Scientist: The starting design is a 73-residue minibinder against the host attachment protein of Algihabitans albus, possibly a single domain of it. How does it sit?

Target: MKAPVTRIVVADGFRARFFENHGIGQGIRPSDPAELSTPHPPSHEIASDRPGATRDRTGEALHAYAPKIDPKGQEKLKFVAQLGKLLTDQAGRGAYDRLVLVADPKTLGQLREALGKAAQDRIYAELNKDLTQLVEREIVDHLTEIVAL

Starting design: DEELERLADELNEEIQEIMEKHPGLDNKRYEIAIGYFFKFLKKFQRSRDPKKKRLYLNVMKDSFKNAEKIVNQ

Backbone model:
């Protein structure tokens, strides 16, 4: 019987790196695709960094107002939804047998909610750390604390 | 939690039996599987968190099955 294919997703709010393991002792290699990302807009081009700072000049319009749209938070939710759909479609095609999710706690929670049942049923392990900035060797060092590679 | 300890003990007995039947087996993948088994047995014994203990036990099971497969090929 073939060793299970384990897909490993290392993500934050705007970048995901994908790796796969094909059995104990095989290590990891980048998946195809190796990454998914969305540009992170500069802060002064998006009003989300200033919504509270400029409202003091009028103040009075806030009583009946719905919560302000946070463009940075909206972009993160859109990215996490994209990531969830990708992983779910891959699970449905049988591209992996097991899923390992690596992200900070908030992003990991959002991703879990964005996964369809096919992907959720394949979750093998989770690591509540943002490792997106690390080189592959350092990612492996963290991963081997929760999975065999 | 008592069930987790019993399952870990059973796996440890099974891996010891394999190792006794195949002393000095020169197979890199087998050695790696044995290494992961005992690494995660140590983690299992040191943990007080049932969720983590379950995860470590699953890795031990996978490592054992891998070693067993190698010796039966």
């Amino acid at each position: 019987m073939k060793a299970p294919v384990t897909r490993i997703v290392v993500a934050d709010g705007f970048r995901a790196r994908f790796f796969e393991n094909h059995g104990i002792g095989q290590g990891i290699r980048p998946s195809d695709p190796a990454e998914l990302s969305t540009p992170h807009p500069p802060s002064h081009e998006i009003a989300s960094d200033r919504p509270g700072a400029t409202r003091d000049r009028t103040g009075e319009a806030l009583h009946a107002y719905a919560p302000k749209i946070d463009p940075k938070g909206q972009e993160k939710l859109k990215f996490v939804a994209q990531l969830g759909k990708l992983l779910t479609d891959q699970a449905g095609r049988g591209a992996y047998d097991r899923l390992v999710l690596v992200a900070d706690p908030k992003t990991l929670g959002q991703l879990r909610e964005a996964l369809g049942k096919a992907a959720q049923d394949r979750i093998y392990a989770e690591l509540n750390k943002d490792l997106t900035q690390l080189v592959e060797r350092e990612i492996v060092d963290h991963l081997t604390e929760i999975v065999a590679l | 939690d008592e069930e987790l300890e019993r399952l870990a003990d059973e796996l440890n007995e099974e891996i010891q039996e394999i190792m006794e039947k195949h002393p000095g087996l020169d197979n890199k993948r087998y050695e790696i599987a044995i290494g992961y088994f005992f690494k995660f047995l140590k983690k299992f014994q040191r943990s007080r968190d049932p969720k983590k203990k379950r995860l470590y036990l699953n890795v031990m099971k996978d490592s054992f099955k891998n070693a067993e497969k190698i010796v039966n090929q």

Colleague: Its second helix lies against the target's Ile24, Gly25 and the stretch from Thr144 to Leu149. Its third helix shares part of that surface and reaches the target's Met1, Arg98 and Tyr124. The structures and binding outcomes here are all predictions, with no measured affinities behind them.

Scientist: What does K43R do to the binder?

Colleague: It is predicted to weaken binding sharply. Lys43, on the second helix, packs against the target's Glu145 and forms a salt bridge with it. Arginine keeps the charge, yet the model cannot place this mutant reliably, so its broader tip may fit poorly.

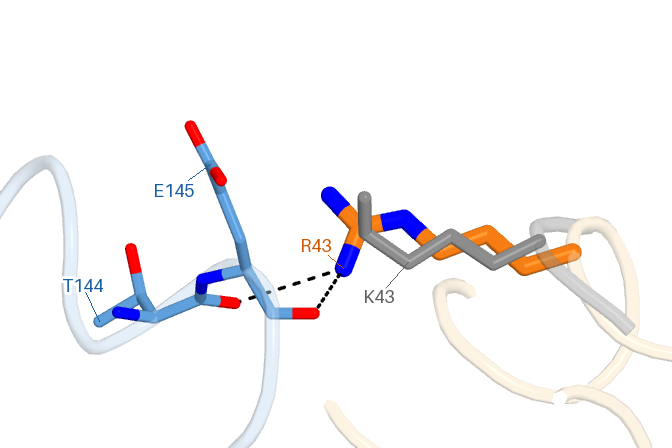
K43R near the target's Thr144 and Glu145, with the old side chain gray, the new one orange and target residues blue. Dashes in these pictures mark polar contacts in a single prediction; the text counts only contacts that most of the models share.

Scientist: And Y36V, on the same helix?

Colleague: That mutant is far less likely to bind, by the model. Tyr36 rests against the target's Ile24, Thr144, Ala148 and Leu149, and hydrogen-bonds to the Leu149 backbone. Valine lacks both the reach and the hydroxyl, which may explain why no dependable pose emerges.

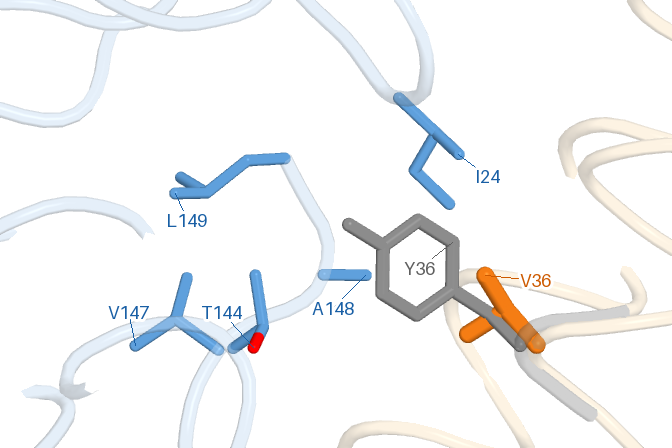
Y36V with the target's Ile24, Thr144, Ala148 and Leu149.

Scientist: What about K39L?

Colleague: Predicted binding weakens greatly. Lys39, also on the second helix, hydrogen-bonds to the backbone of the target's Thr144 and pairs with Glu145. Leucine's side chain can do neither, and the mutant's placement becomes uncertain.

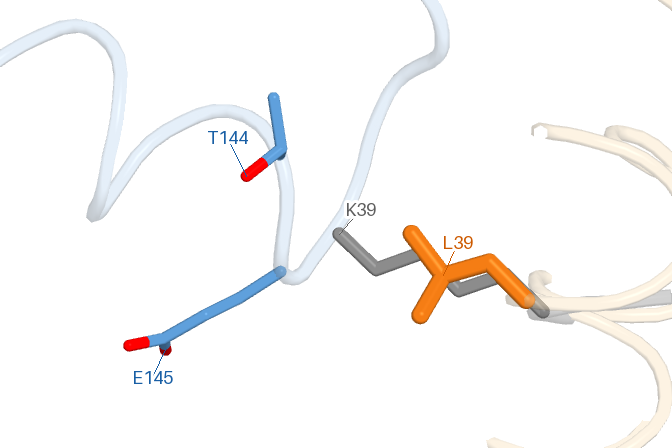
K39L beside the target's Thr144 and Glu145.

Scientist: How does R29H fare?

Colleague: Predicted binding is essentially unchanged, so Arg29 stays. From the second helix, arginine grazes the target's Gln26, while histidine brushes Ile24, Gly25 and Gln26. Such light contacts probably contribute little.

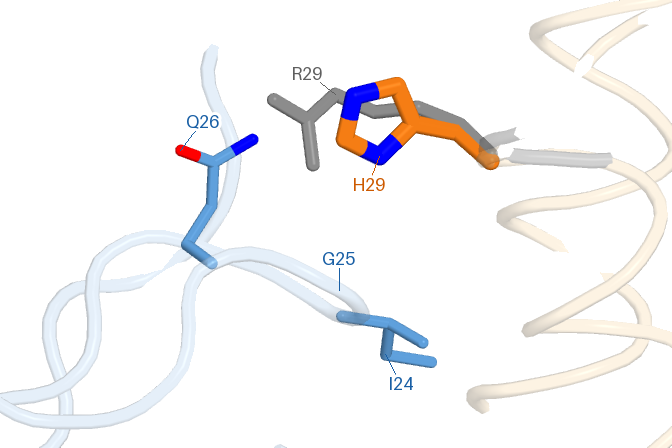
R29H near the target's Ile24, Gly25 and Gln26.

Scientist: And F40H?

Colleague: The model makes it much less likely to bind. Phe40, on the second helix, packs against the target's Glu145, Ile146 and Val147. Histidine gives no trustworthy pose, perhaps because its smaller, polar ring suits this largely hydrophobic patch poorly.

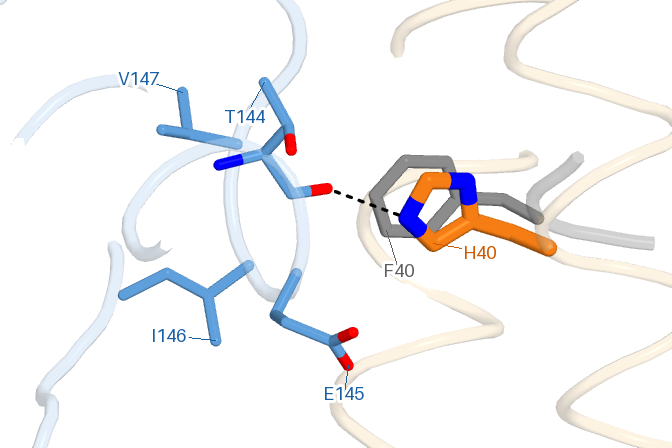
F40H with the target's Thr144 through Val147.

Scientist: What happens with K43I?

Colleague: It is predicted to weaken binding. Isoleucine makes no lasting target contact, and the binder's Lys39 also loses its salt bridge with the target's Glu145. Given the arginine result, both charge and lysine's slender shape seem to matter. The starting design remains the running best.

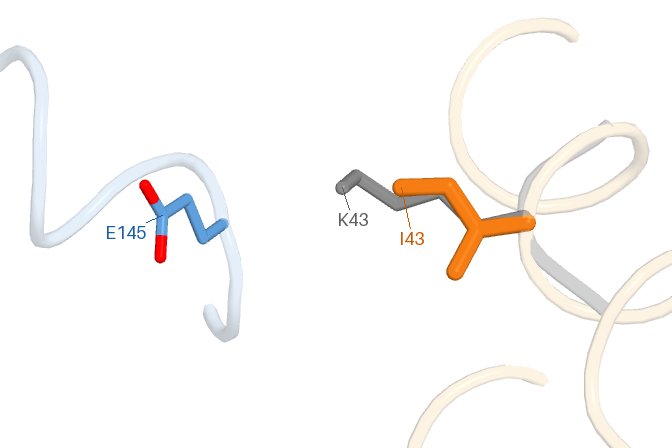
K43I beside the target's Glu145.

Scientist: What about N66Q, on the third helix?

Colleague: This mutant is more likely to bind, by the model, and becomes the running best. Asparagine and glutamine both pack against the target's Ile24. The extra methylene might fit more comfortably, but the contacts don't explain the gain.

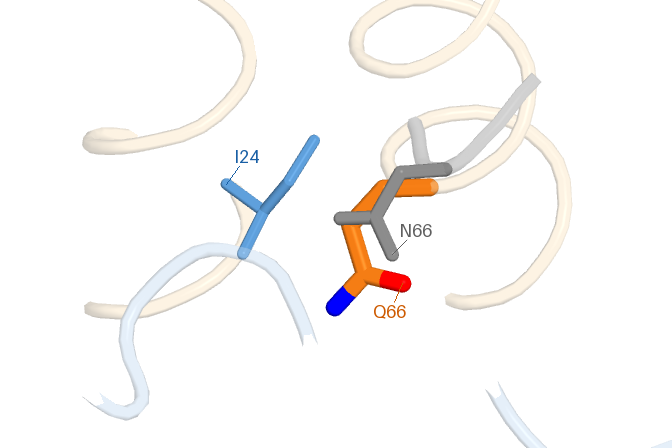
N66Q next to the target's Ile24.

Scientist: With Gln66 in place, what does F40R do?

Colleague: It is predicted to weaken binding severely. Phenylalanine's packing gives way to an unresolved pose. Although the target's Glu145 is nearby, a charged side chain probably sits badly against Ile146 and Val147.

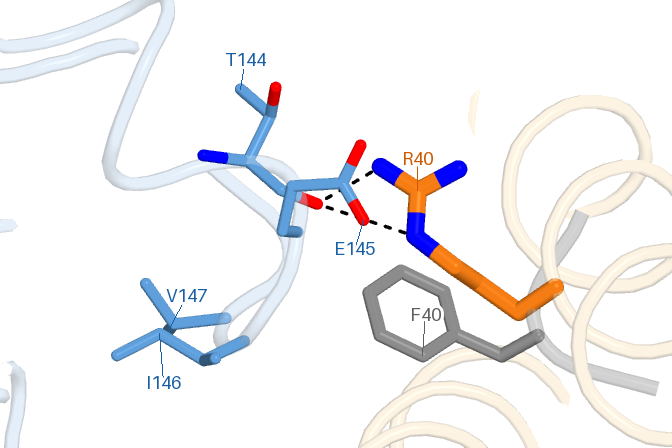
F40R with the target's Thr144 through Val147.

Scientist: And L55I?

Colleague: The mutant is less likely to bind, by the model. In the running best, Leu55 on the third helix packs against the target's Ala125 and Ile146. Isoleucine only skims those and Tyr124, suggesting that branching closer to the backbone spoils the fit.

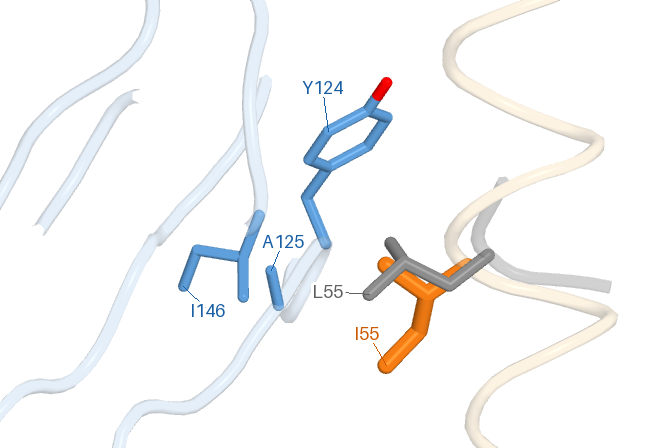
L55I near the target's Tyr124, Ala125 and Ile146.

Scientist: How about D26E, in a binder loop?

Colleague: It is predicted to strengthen binding, and joins N66Q in the running best. Neither residue steadily touches the target. Elsewhere, the binder's Asn58 now packs against the target's Tyr124, and its Val59 against Ala148, so the effect may be indirect.

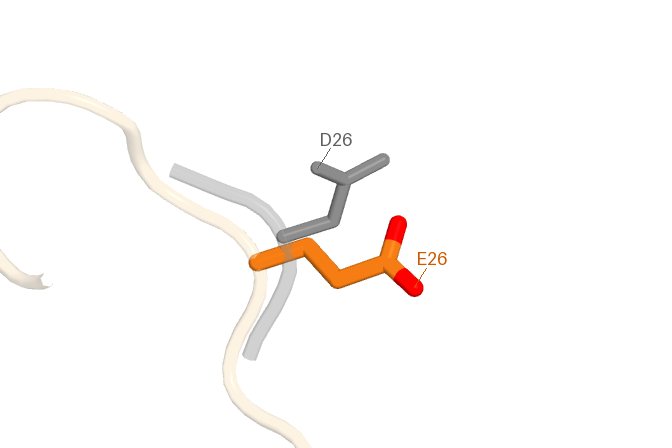
D26E, with no target residue close enough to draw.

Scientist: What does D62G do?

Colleague: By the model, binding becomes far less likely. Asp62, on the third helix, forms a salt bridge with the target's Arg98 and a hydrogen bond with Tyr124. Glycine removes both and may loosen the helix, leaving no convincing pose.

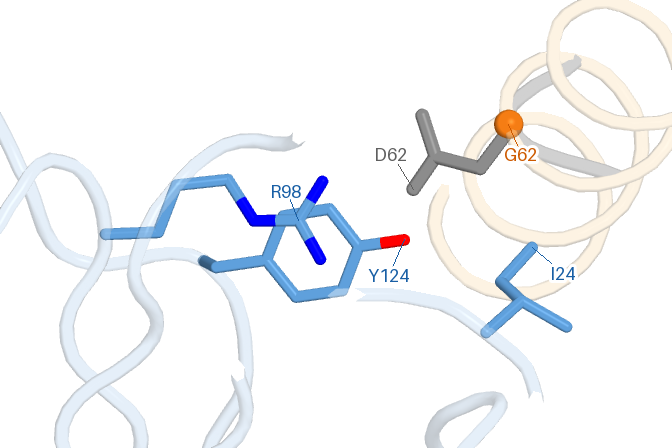
D62G laid onto the earlier design's pose, with the target's Ile24, Arg98 and Tyr124.

Scientist: And F40K?

Colleague: Predicted binding is much weaker. Lysine hydrogen-bonds to the backbone of the target's Thr144 and packs against Glu145, but gives up Ile146 and Val147. The binder's Lys39 loses its bonds to Thr144 and Glu145, and Leu55 leaves Ala125. New packing by the binder's Val59, Asp62 and Lys69 evidently cannot compensate. As with histidine and arginine, losing the nonpolar ring seems costly.

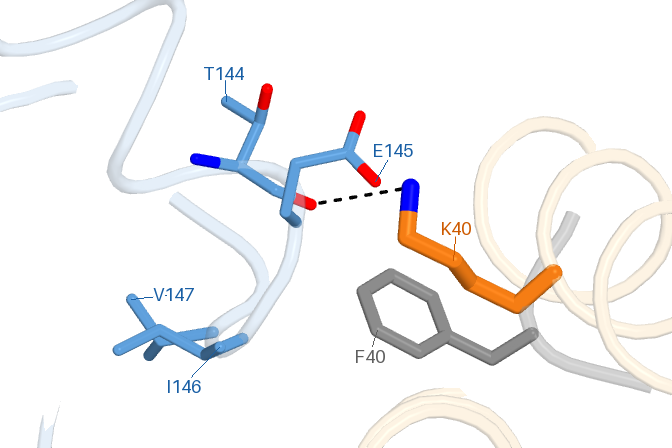
F40K with the target's Thr144 through Val147.

Scientist: What about V59N, on the third helix?

Colleague: The substitution is predicted to strengthen binding and is kept in the running best. Valine packs against the target's Val147 and Ala148. Asparagine packs against Val147 and Tyr124, hydrogen-bonds to Tyr124 through both side chain and backbone, and bonds to the backbones of Ile146 and Ala148. Its amide probably satisfies polar groups that valine cannot. The binder's Lys39 also gains a hydrogen bond to Thr144, and Phe40 reaches Ala148.

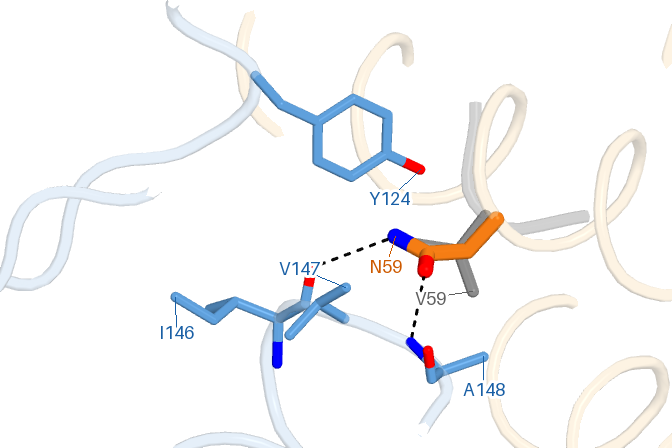
V59N among the target's Tyr124, Ile146, Val147 and Ala148.

Scientist: How does K43I fare in this background?

Colleague: It again weakens predicted binding. Isoleucine merely grazes the target's Glu145, with no salt bridge. The binder's Lys39 loses its new bond to Thr144, Phe40 slips off Glu145, and Asn59 off Val147. Hydrogen bonds from the binder's Tyr56 and Lys69 to the target's backbone apparently fail to make up for that.

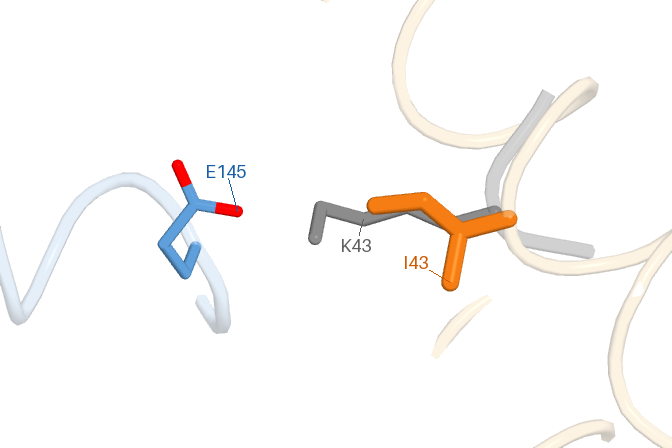
K43I next to the target's Glu145.

Scientist: And F37Y, on the second helix?

Colleague: The mutant is about as likely to bind, by the model, so Phe37 stays. Neither ring keeps contact with the target, which probably leaves the added hydroxyl without a partner there.

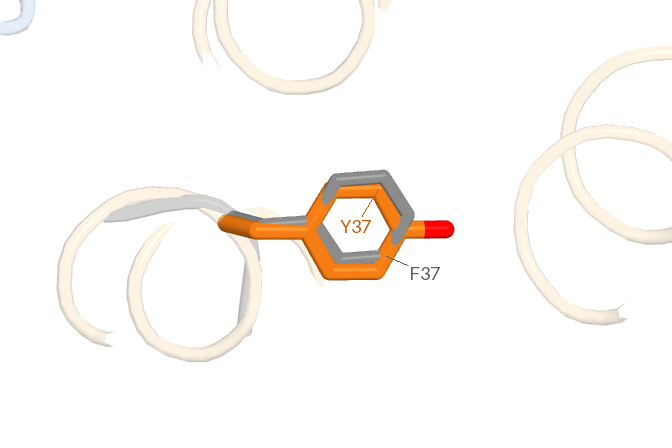
F37Y, with no target residue near enough to show.

Scientist: What does K69L do?

Colleague: It makes little difference to predicted binding and is not kept. In the running best, Lys69 on the third helix only brushes the target's Met1, as does leucine, so the charge seems dispensable.

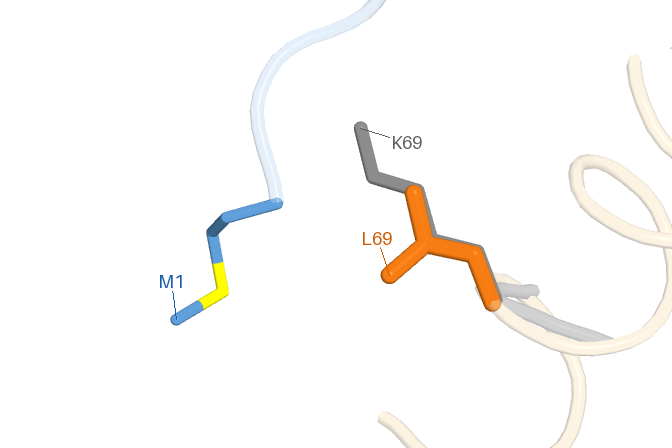
K69L near the target's Met1.

Scientist: And Y56F?

Colleague: Predicted binding holds about level, and Tyr56 stays. Either ring, on the third helix, makes only glancing contact with the target's Glu145, suggesting that the hydroxyl adds little.

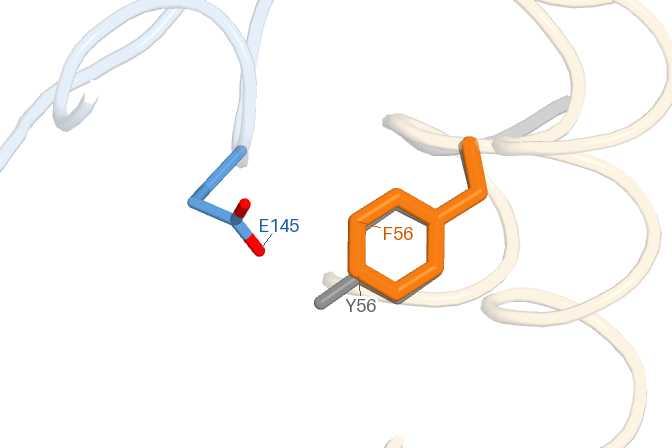
Y56F near the target's Glu145.

Scientist: Which design is best overall?

Colleague: The one carrying D26E+V59N+N66Q. It is far more likely to bind than the starting design, by the model, and its interface is predicted with confidence.

Final design: DEELERLADELNEEIQEIMEKHPGLENKRYEIAIGYFFKFLKKFQRSRDPKKKRLYLNNMKDSFKQAEKIVNQ

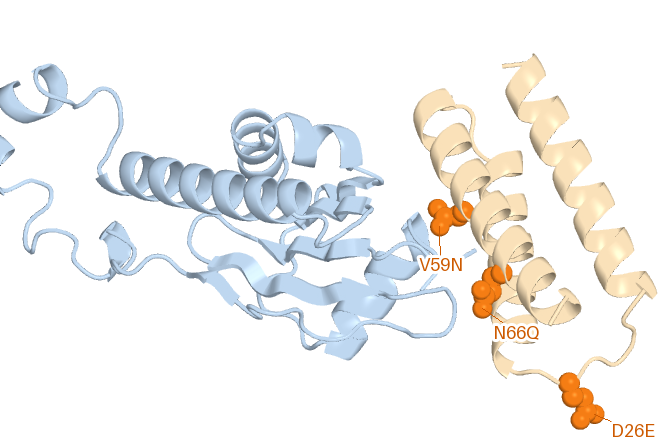
The final complex, with the target pale blue, the binder pale orange and the side chains that differ from the start as orange spheres.

Scientist: So what does this target want from a binder?

Colleague: The predictions favor close packing and well-placed polar groups along the target's Thr144 to Leu149. On the binder's second helix, that means tyrosine at 36 for reach and a backbone hydrogen bond, a nonpolar ring at 40, and lysines at 39 and 43 facing Glu145.

On the third helix, they favor leucine at 55 against the target's Ile146, asparagine at 59 linking Tyr124 with the nearby backbone, and aspartate at 62 facing Arg98. Glutamine at 66 and glutamate at 26 also help, for less clear reasons, while positions 29, 37, 56 and 69 tolerate the substitutions tried.

They argue against polar or charged residues at 40, shrinking 36 or 62, and hydrophobic replacements at 39 or 43. Even swaps as conservative as K43R and L55I are best avoided, probably because shape matters here alongside chemistry.